Scientist: How does a small helical protein hold on to a stretch of β-strands and loops where greasy side chains lie among charged ones? That is the problem posed by this site on a GIY-YIG nuclease family protein from Hyphomicrobiales.

The target is: MPKHLVVAVDWFGPYKSIEDARAVMRQDNFAPGLYFAIGRTDPDEEIQPQYVGISTALASKVGNRHHKLGKIDNLSLWVGEVGTAAPGGRKLKKTPPTLDMAEWLLAFFLAPALNQKKTIDIPNVAVSLLNRWWKTDYETPYVRRPHADWPDLIDYLGHYYPTKIVWFGGKLKRVPPIIPSA

The starting binder, with 68 residues, is: MLDVDVDDVPDYFIEKIREFIKTIKAFKKSLDLNRKRDREIRKLATILLKYHQAMVKQYDERKRREGR

Backbone model:
């Protein structure tokens, strides 16, 4: 029986303000879901991935008083949902395990500047994460990823095999096997 | 597109790759091709599948060269 998950996330954005994203989250019932913030916290810093998170009550979690989002200038905020996963298909798209694994993979392998804990320990389940990006109409796809560092695919096969991070039409990065913390 | 050489697979890991190929195939079969988003994901899943199938093919070819 396979223990390796395949998770496909659909991302919708960008939203230029927290309040615009919250309004959409309430109206279109994005609970449970993911969010991903791009911007900077220092005027001398490049625009970069800043934070990835999940919530079962996404509209409540994403607010102006959010402990991380309020610090980000030039904000580009993306709202995500698991479109499907395997094993389990669409019935698992809203379960905490698929959301947890998508967040963990992004936090660990991208290391967004404001993420903490999930950037230290490696994920405990093998996961292949596929990303698609859509405009705020939910129907028009983007041709390109929203940031150079945000990959199309993370193919994590477990602790003892290289992880592949893939930017389609671009590069493949091999991350060496990661030894768990003692 | 994954257009680089595929990784060599050590003997102790090949069965995990074969099992994952089954998972990718099941994932592709679970997609509803009447849905635009599922058609897009199917394209990505096909690339992932072909990459892992190439790993197994390279492994099998290596084993034939080493043995009989």
């Amino acid at each position: 029986m396979p223990k390796h998950l395949v998770v496909a996330v659909d991302w919708f954005g960008p939203y230029k303000s927290i309040e615009d994203a919250r309004a959409v989250m309430r109206q279109d019932n994005f609970a449970p879901g993911l969010y991903f913030a791009i911007g900077r916290t220092d005027p001398d810093e490049e625009i970069q991935p800043q934070y990835v998170g999940i919530s079962t009550a996404l509209a409540s979690k994403v607010g102006n008083r959010h402990h991380k989002l309020g610090k980000i200038d030039n904000l580009s905020l993306w709202v995500g949902e698991v479109g499907t996963a395997a094993p389990g298909g669409r019935k698992l798209k809203k379960t905490p395990p698929t959301l947890d694994m998508a967040e963990w993979l992004l936090a660990f392998f991208l290391a967004p500047a404001l993420n903490q804990k999930k950037t230290i320990d490696i994920p405990n389940v093998a996961v292949s994460l596929l990303n698609r990006w859509w405009k705020t109409d939910y129907e028009t796809p983007y041709v390109r990823r929203p940031h150079a560092d945000w990959p199309d695919l993370i193919d994590y096969l477990g602790h003892y095999y290289p992880t592949k991070i893939v930017w389609f039409g671009g590069k493949l990065k091999r991350v060496p096997p990661i030894i768990p913390s003692a | 597109m994954l257009d680089v050489d595929v990784d060599d697979v050590p003997d102790y890991f090949i069965e995990k790759i074969r099992e994952f190929i089954k998972t990718i195939k099941a994932f592709k079969k679970s997609l509803d091709l009447n849905r635009k988003r599922d058609r897009e994901i199917r394209k990505l899943a096909t690339i992932l599948l072909k990459y892992h199938q190439a790993m197994v093919k390279q492994y099998d070819e290596r084993k034939r060269r080493e043995g009989r």

Colleague: It lays two helices and its N-terminal loop against the site. All the structures and binding effects here are computed; none is measured.

Scientist: Each round builds on the current lead, initially that design. How does F20→K/L44→Y alter recognition of the target?

Colleague: Predicted recognition worsens. In helix 1, F20 rests on target H4 and V6. Lysine gives up V6, though it gains a hydrogen bond to S128 and a salt bridge to D155. In helix 2, tyrosine keeps leucine's target partners L130, R132 and F168. Polar bonds may be poor compensation for aromatic packing, but either substitution could be responsible.

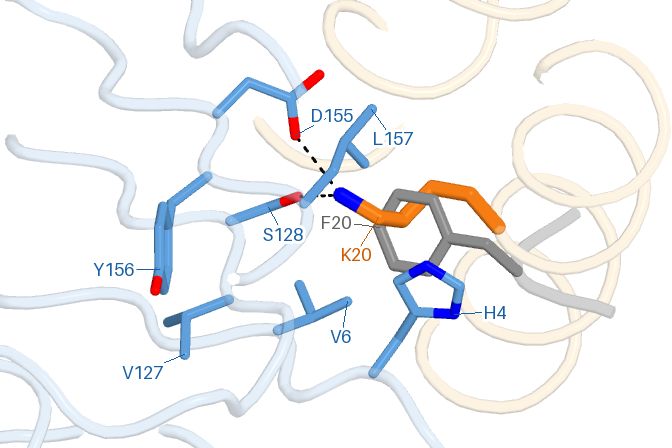
F20→K near target H4, V6, S128 and D155, with the old side chain gray, the new one orange and target residues blue. The close-ups each come from a single predicted structure, whose polar contacts are dashed; some don't hold up in repeat predictions, and the text doesn't count them.

Scientist: Would ordering P10→I/R35→L give me a better binder?

Colleague: No, a far worse one is predicted, with no reliable binding pose. Both are loop positions: P10 lies against target Y161, and R35 against the like-charged target R90. Removing that repulsion sounds helpful, but losing proline may loosen its loop. The effects cannot be separated.

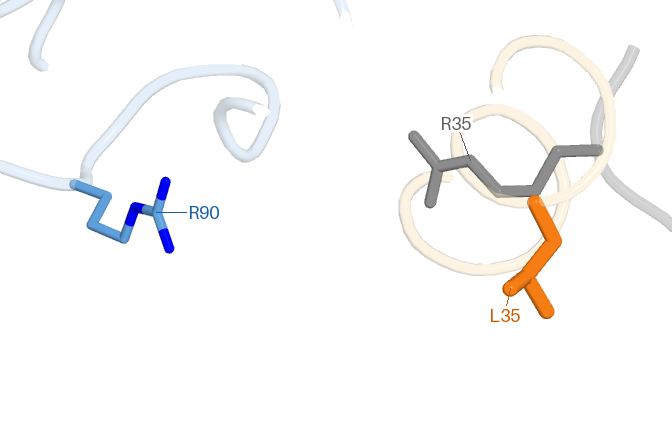
R35→L beside target R90.

Scientist: What happens to binding with E40→L?

Colleague: It probably deteriorates in the model. This helix 2 glutamate touches target W134 and forms a salt bridge with R132. Leucine keeps only the tryptophan contact, suggesting that an acid suits the arginine's neighbourhood better.

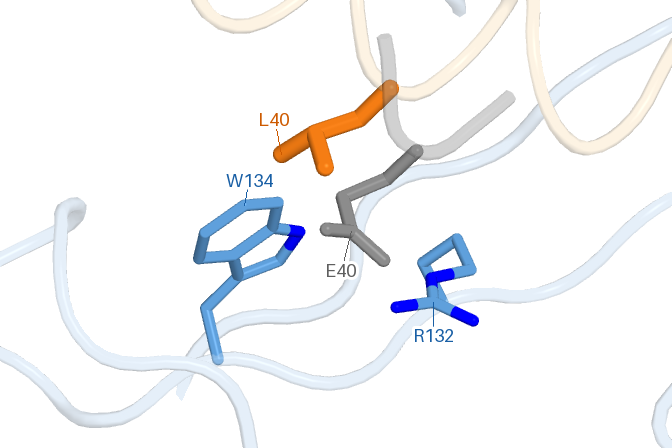
E40→L beside target R132 and W134.

Scientist: How does L31→E/R37→K affect recognition?

Colleague: It is predicted to worsen sharply, leaving the pose uncertain. Loop residue L31 only grazes target T84. R37, in helix 2, contacts target F12 and W134, pairs with E81 and hydrogen-bonds to the Y138 backbone. Lysine retains the charge but lacks the flat, multiply bonding guanidinium group. That is my suspect, although the new glutamate could also matter.

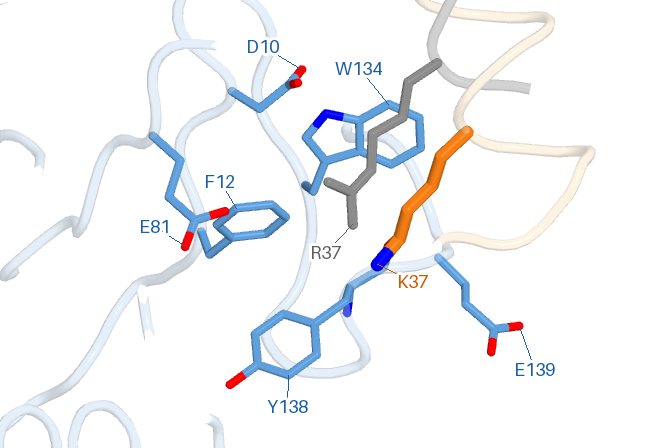
R37→K among target F12, E81, W134 and Y138.

Scientist: Would D38→N/L48→R be a better binder to order?

Colleague: No, it is modelled as much worse, with no dependable placement. In helix 2, D38 forms a salt bridge with target R90, while L48 sits against target S128 and L153. The pair neutralises that acid and puts a long, charged chain in a packed position. Either might hurt.

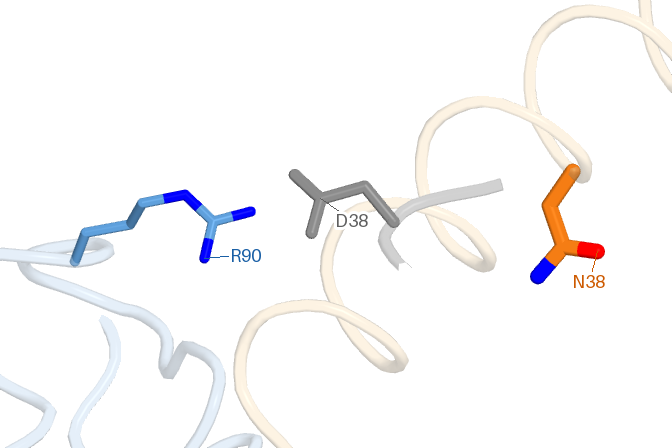
D38→N near target R90, with the variant superimposed on the earlier pose.

Scientist: What becomes of binding with F13→N/I41→F?

Colleague: Predicted binding falls steeply, and no convincing pose emerges. F13 in helix 1 covers target L157 and Y161, and I41 in helix 2 meets target A8 and R132. Asparagine may offer too little nonpolar surface, or phenylalanine may crowd the strands.

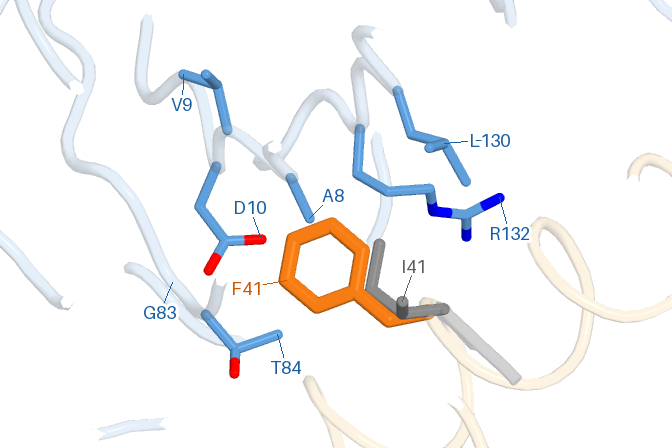
I41→F near target A8, L130 and R132.

Scientist: How does L44→H/I47→V change recognition?

Colleague: It worsens greatly in the prediction, which finds no trustworthy pose. These helix 2 residues both contact target F168, and L44 also reaches L130 and R132. A more polar histidine and a shorter valine plausibly weaken that hydrophobic cluster, in unknown proportions.

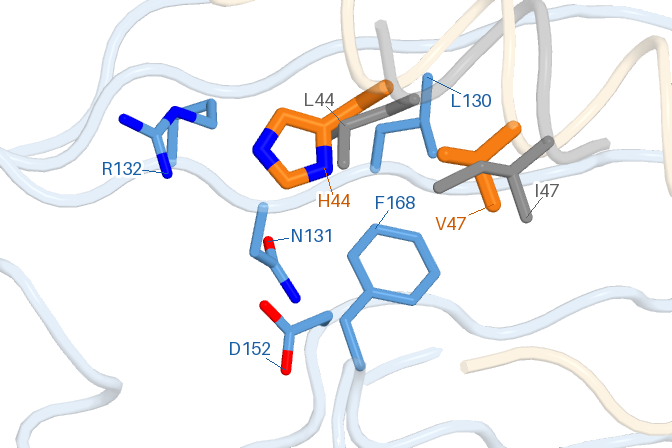
L44→H/I47→V near target L130, R132 and F168.

Scientist: Should I order F27→G for a better binder?

Colleague: No, expect a far worse one, with no clear docking position. This helix 1 ring spans target V6, T84, A85 and A86. Glycine removes it entirely and also favours helices poorly, so both packing and fold may suffer.

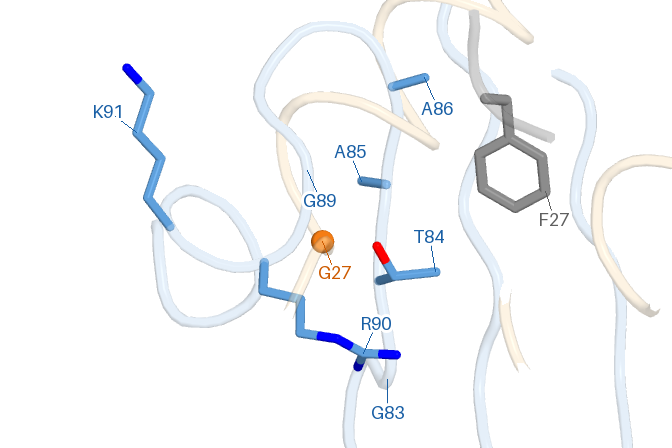
F27→G near target T84, A85 and A86, with the variant overlaid on the earlier pose.

Scientist: What does K36→N do to binding?

Colleague: Binding probably improves, by the prediction, and this becomes the current lead. Early in helix 2, asparagine keeps lysine's contact with target W134 and its hydrogen bond to the E139 backbone. Elsewhere, binder D7 gains target P162 and binder L48 gains target D155, while binder D5 and D38 lose their bonds to target R174 and R90. These shifts don't clearly explain the gain.

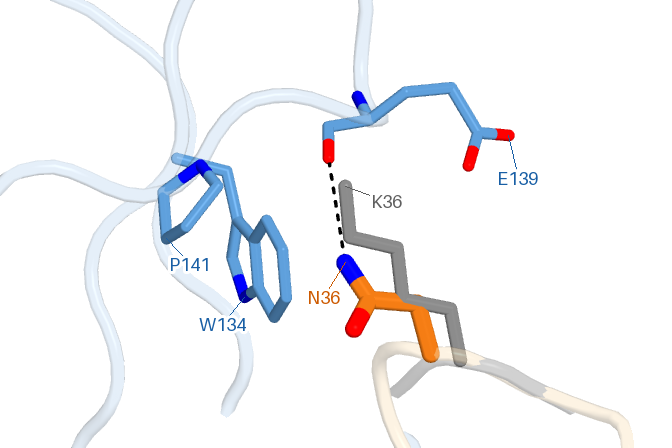
K36→N beside target W134, E139 and P141.

Scientist: With N36 carried forward, how does A45→S alter recognition?

Colleague: Modelled recognition drops drastically, and the pose becomes unreliable. A45 in helix 2 scarcely brushes target L130, so its contacts explain little. Perhaps a hydroxyl disturbs the binder's own packing or helix stability.

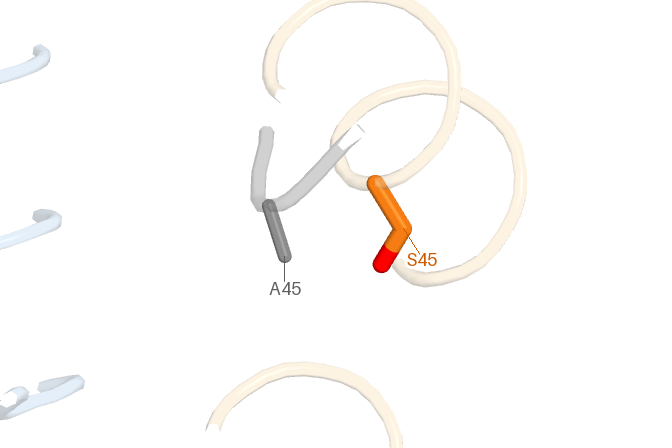
A45→S, with no target residue near enough to be drawn.

Scientist: Would Y51→R get me a better binder?

Colleague: No, a much worse one is predicted. In the current lead, this helix 2 tyrosine lies along target K164 and hydrogen-bonds to it. Arginine gains a salt bridge to target D155 but brings positive charge next to K164. Binder F27, N36 and L48 also lose contacts. Repulsion and the missing ring probably outweigh the new pairing.

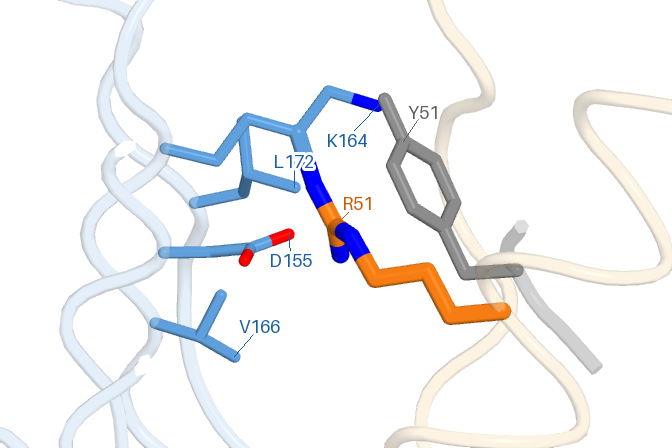
Y51→R near target D155 and K164.

Scientist: What happens to binding with I17→W/E40→I?

Colleague: It is expected to deteriorate severely, without a credible pose. I17 in helix 1 hardly reaches target L157, and tryptophan may be too bulky there. Isoleucine at 40, like leucine earlier, cannot pair with target R132. Neither substitution is tested alone.

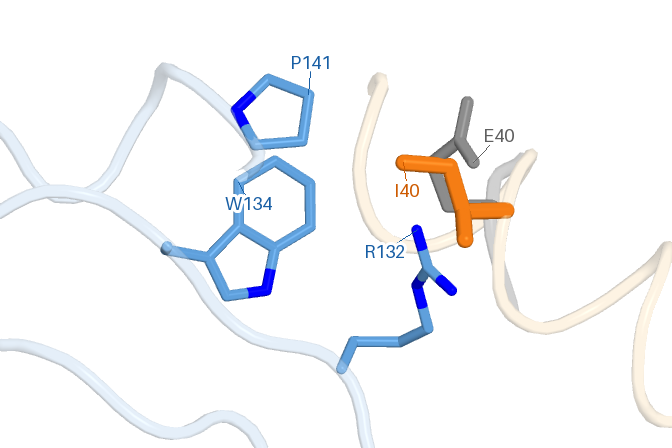
E40→I near target R132 and W134, with the variant placed on the earlier pose.

Scientist: How does L48→Y affect recognition?

Colleague: Predicted recognition is far worse, with no settled pose. L48 now nestles against target S128, L153 and D155. Tyrosine is larger and stiffer, so I infer a snug space shaped for leucine, which is consistent with the earlier arginine variant.

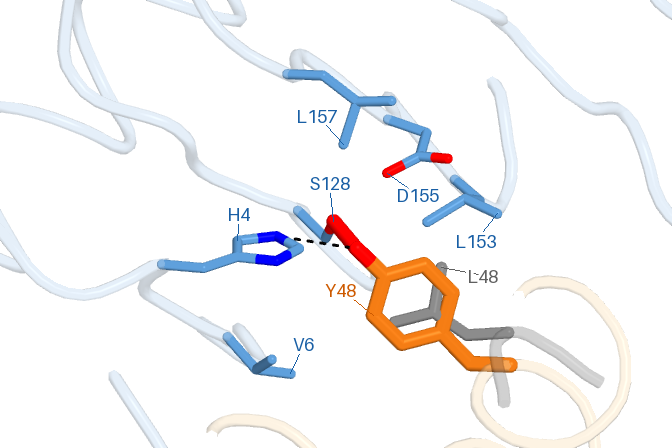
L48→Y among target S128, L153 and D155.

Scientist: Would ordering I41→K improve on the current lead?

Colleague: No, it is computed to be far worse. Isoleucine contacts target A8, L130 and R132. Lysine keeps A8 and forms a salt bridge with target D10, but abandons the other two, while binder D7, F20 and F27 shed contacts. This spot seems to need compact hydrophobic packing, as the phenylalanine variant also hints.

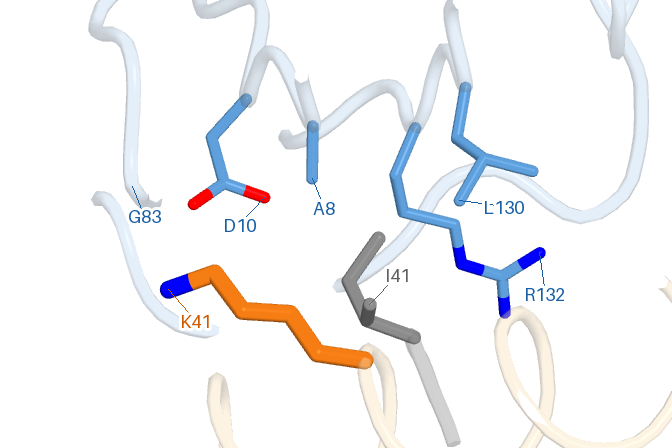
I41→K near target A8, D10, L130 and R132.

Scientist: What does P10→Y/L48→T do to binding?

Colleague: It probably deteriorates badly, since the prediction offers no firm pose. Tyrosine replaces the rigid proline against target Y161. Threonine is shorter and more polar than leucine and may underfill the space by target L153. Either could account for the loss.

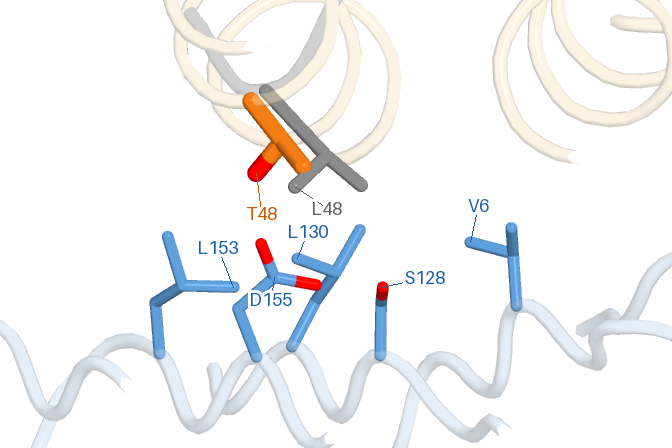
L48→T near target S128, L153 and D155, with the variant superimposed on the earlier pose.

Scientist: How does P10→E alter recognition?

Colleague: It worsens greatly in the model. Proline rests on target Y161, whereas glutamate makes no lasting target contact. Nearby, binder D7 loses its backbone hydrogen bond to Y161 and its contact with P162, and binder F20 leaves target L157. Proline probably both covers the ring and shapes the loop, which would also fit the isoleucine and tyrosine variants.

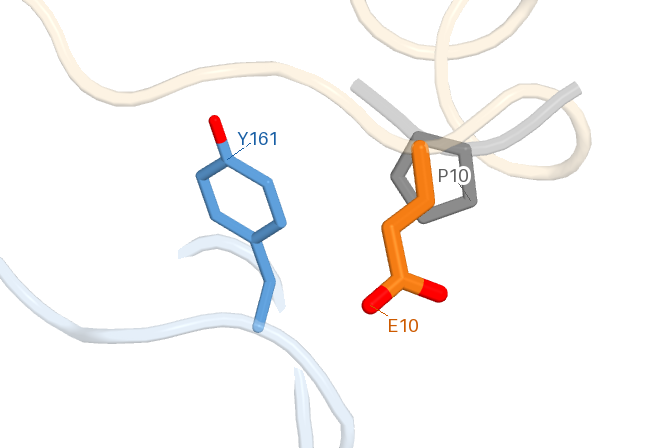
P10→E beside target Y161.

Scientist: Would ordering F13→L/E19→D give me a better binder?

Colleague: Yes, a better one is predicted, and it becomes the current lead. In helix 1, leucine keeps target Y161 but releases L157, which binder I17 picks up. E19 has no steady partner, whereas aspartate forms a salt bridge with target K3. Repacking or the new bridge could be the benefit. Binder F20 loses L157, and binder E40 loses its bridge to R132 while still lying against it, so that bridge appears dispensable here.

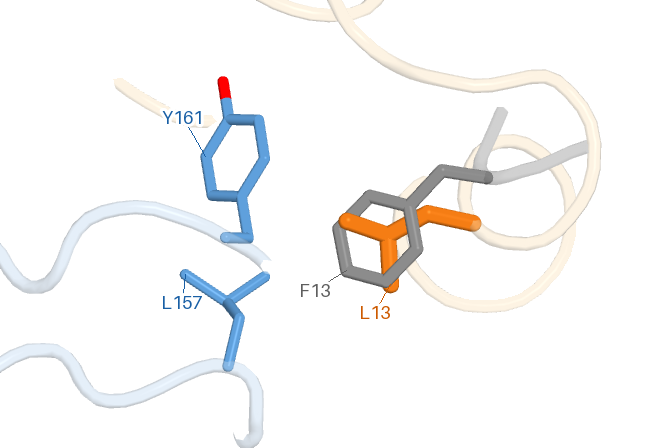
F13→L beside target L157 and Y161.

Scientist: Which design is best overall?

Colleague: The one carrying F13→L/E19→D/K36→N. It is predicted to bind far better than the starting design, with a confidently modelled interface.

Its sequence is: MLDVDVDDVPDYLIEKIRDFIKTIKAFKKSLDLNRNRDREIRKLATILLKYHQAMVKQYDERKRREGR

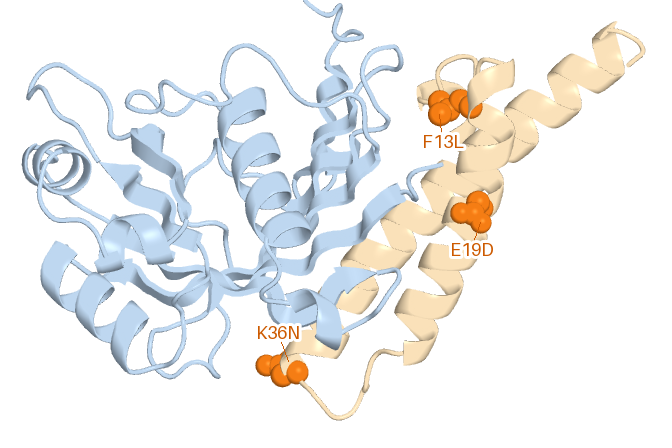
The final complex, with the target pale blue, the binder pale orange and side chains that differ from the start as orange spheres.

Scientist: So what does this target want from a binder?

Colleague: The predictions favour close-fitting hydrophobic side chains across its strands. Single substitutions support binder F27 over target V6 and T84 to A86, binder I41 against A8, L130 and R132, and binder L48 against S128 and L153. They also support proline at 10 against target Y161, neutral tyrosine at 51 beside K164, and alanine over serine at 45. With less certainty, they favour binder F20 on target H4 and V6, binder L44 and I47 on F168, and leucine at 13 on Y161.

Around that core, the best model uses polar partners: binder R37 with target D10 and E81, binder D7 with K164 and R174, binder H52 with D155, and binder D19 with K3. Asparagine at 36 and glutamate at 40 are preferred beside target W134. The predictions argue against removing the ring at 27, enlarging 48, making 40 hydrophobic, or trading packing for a salt bridge at 41 or 51.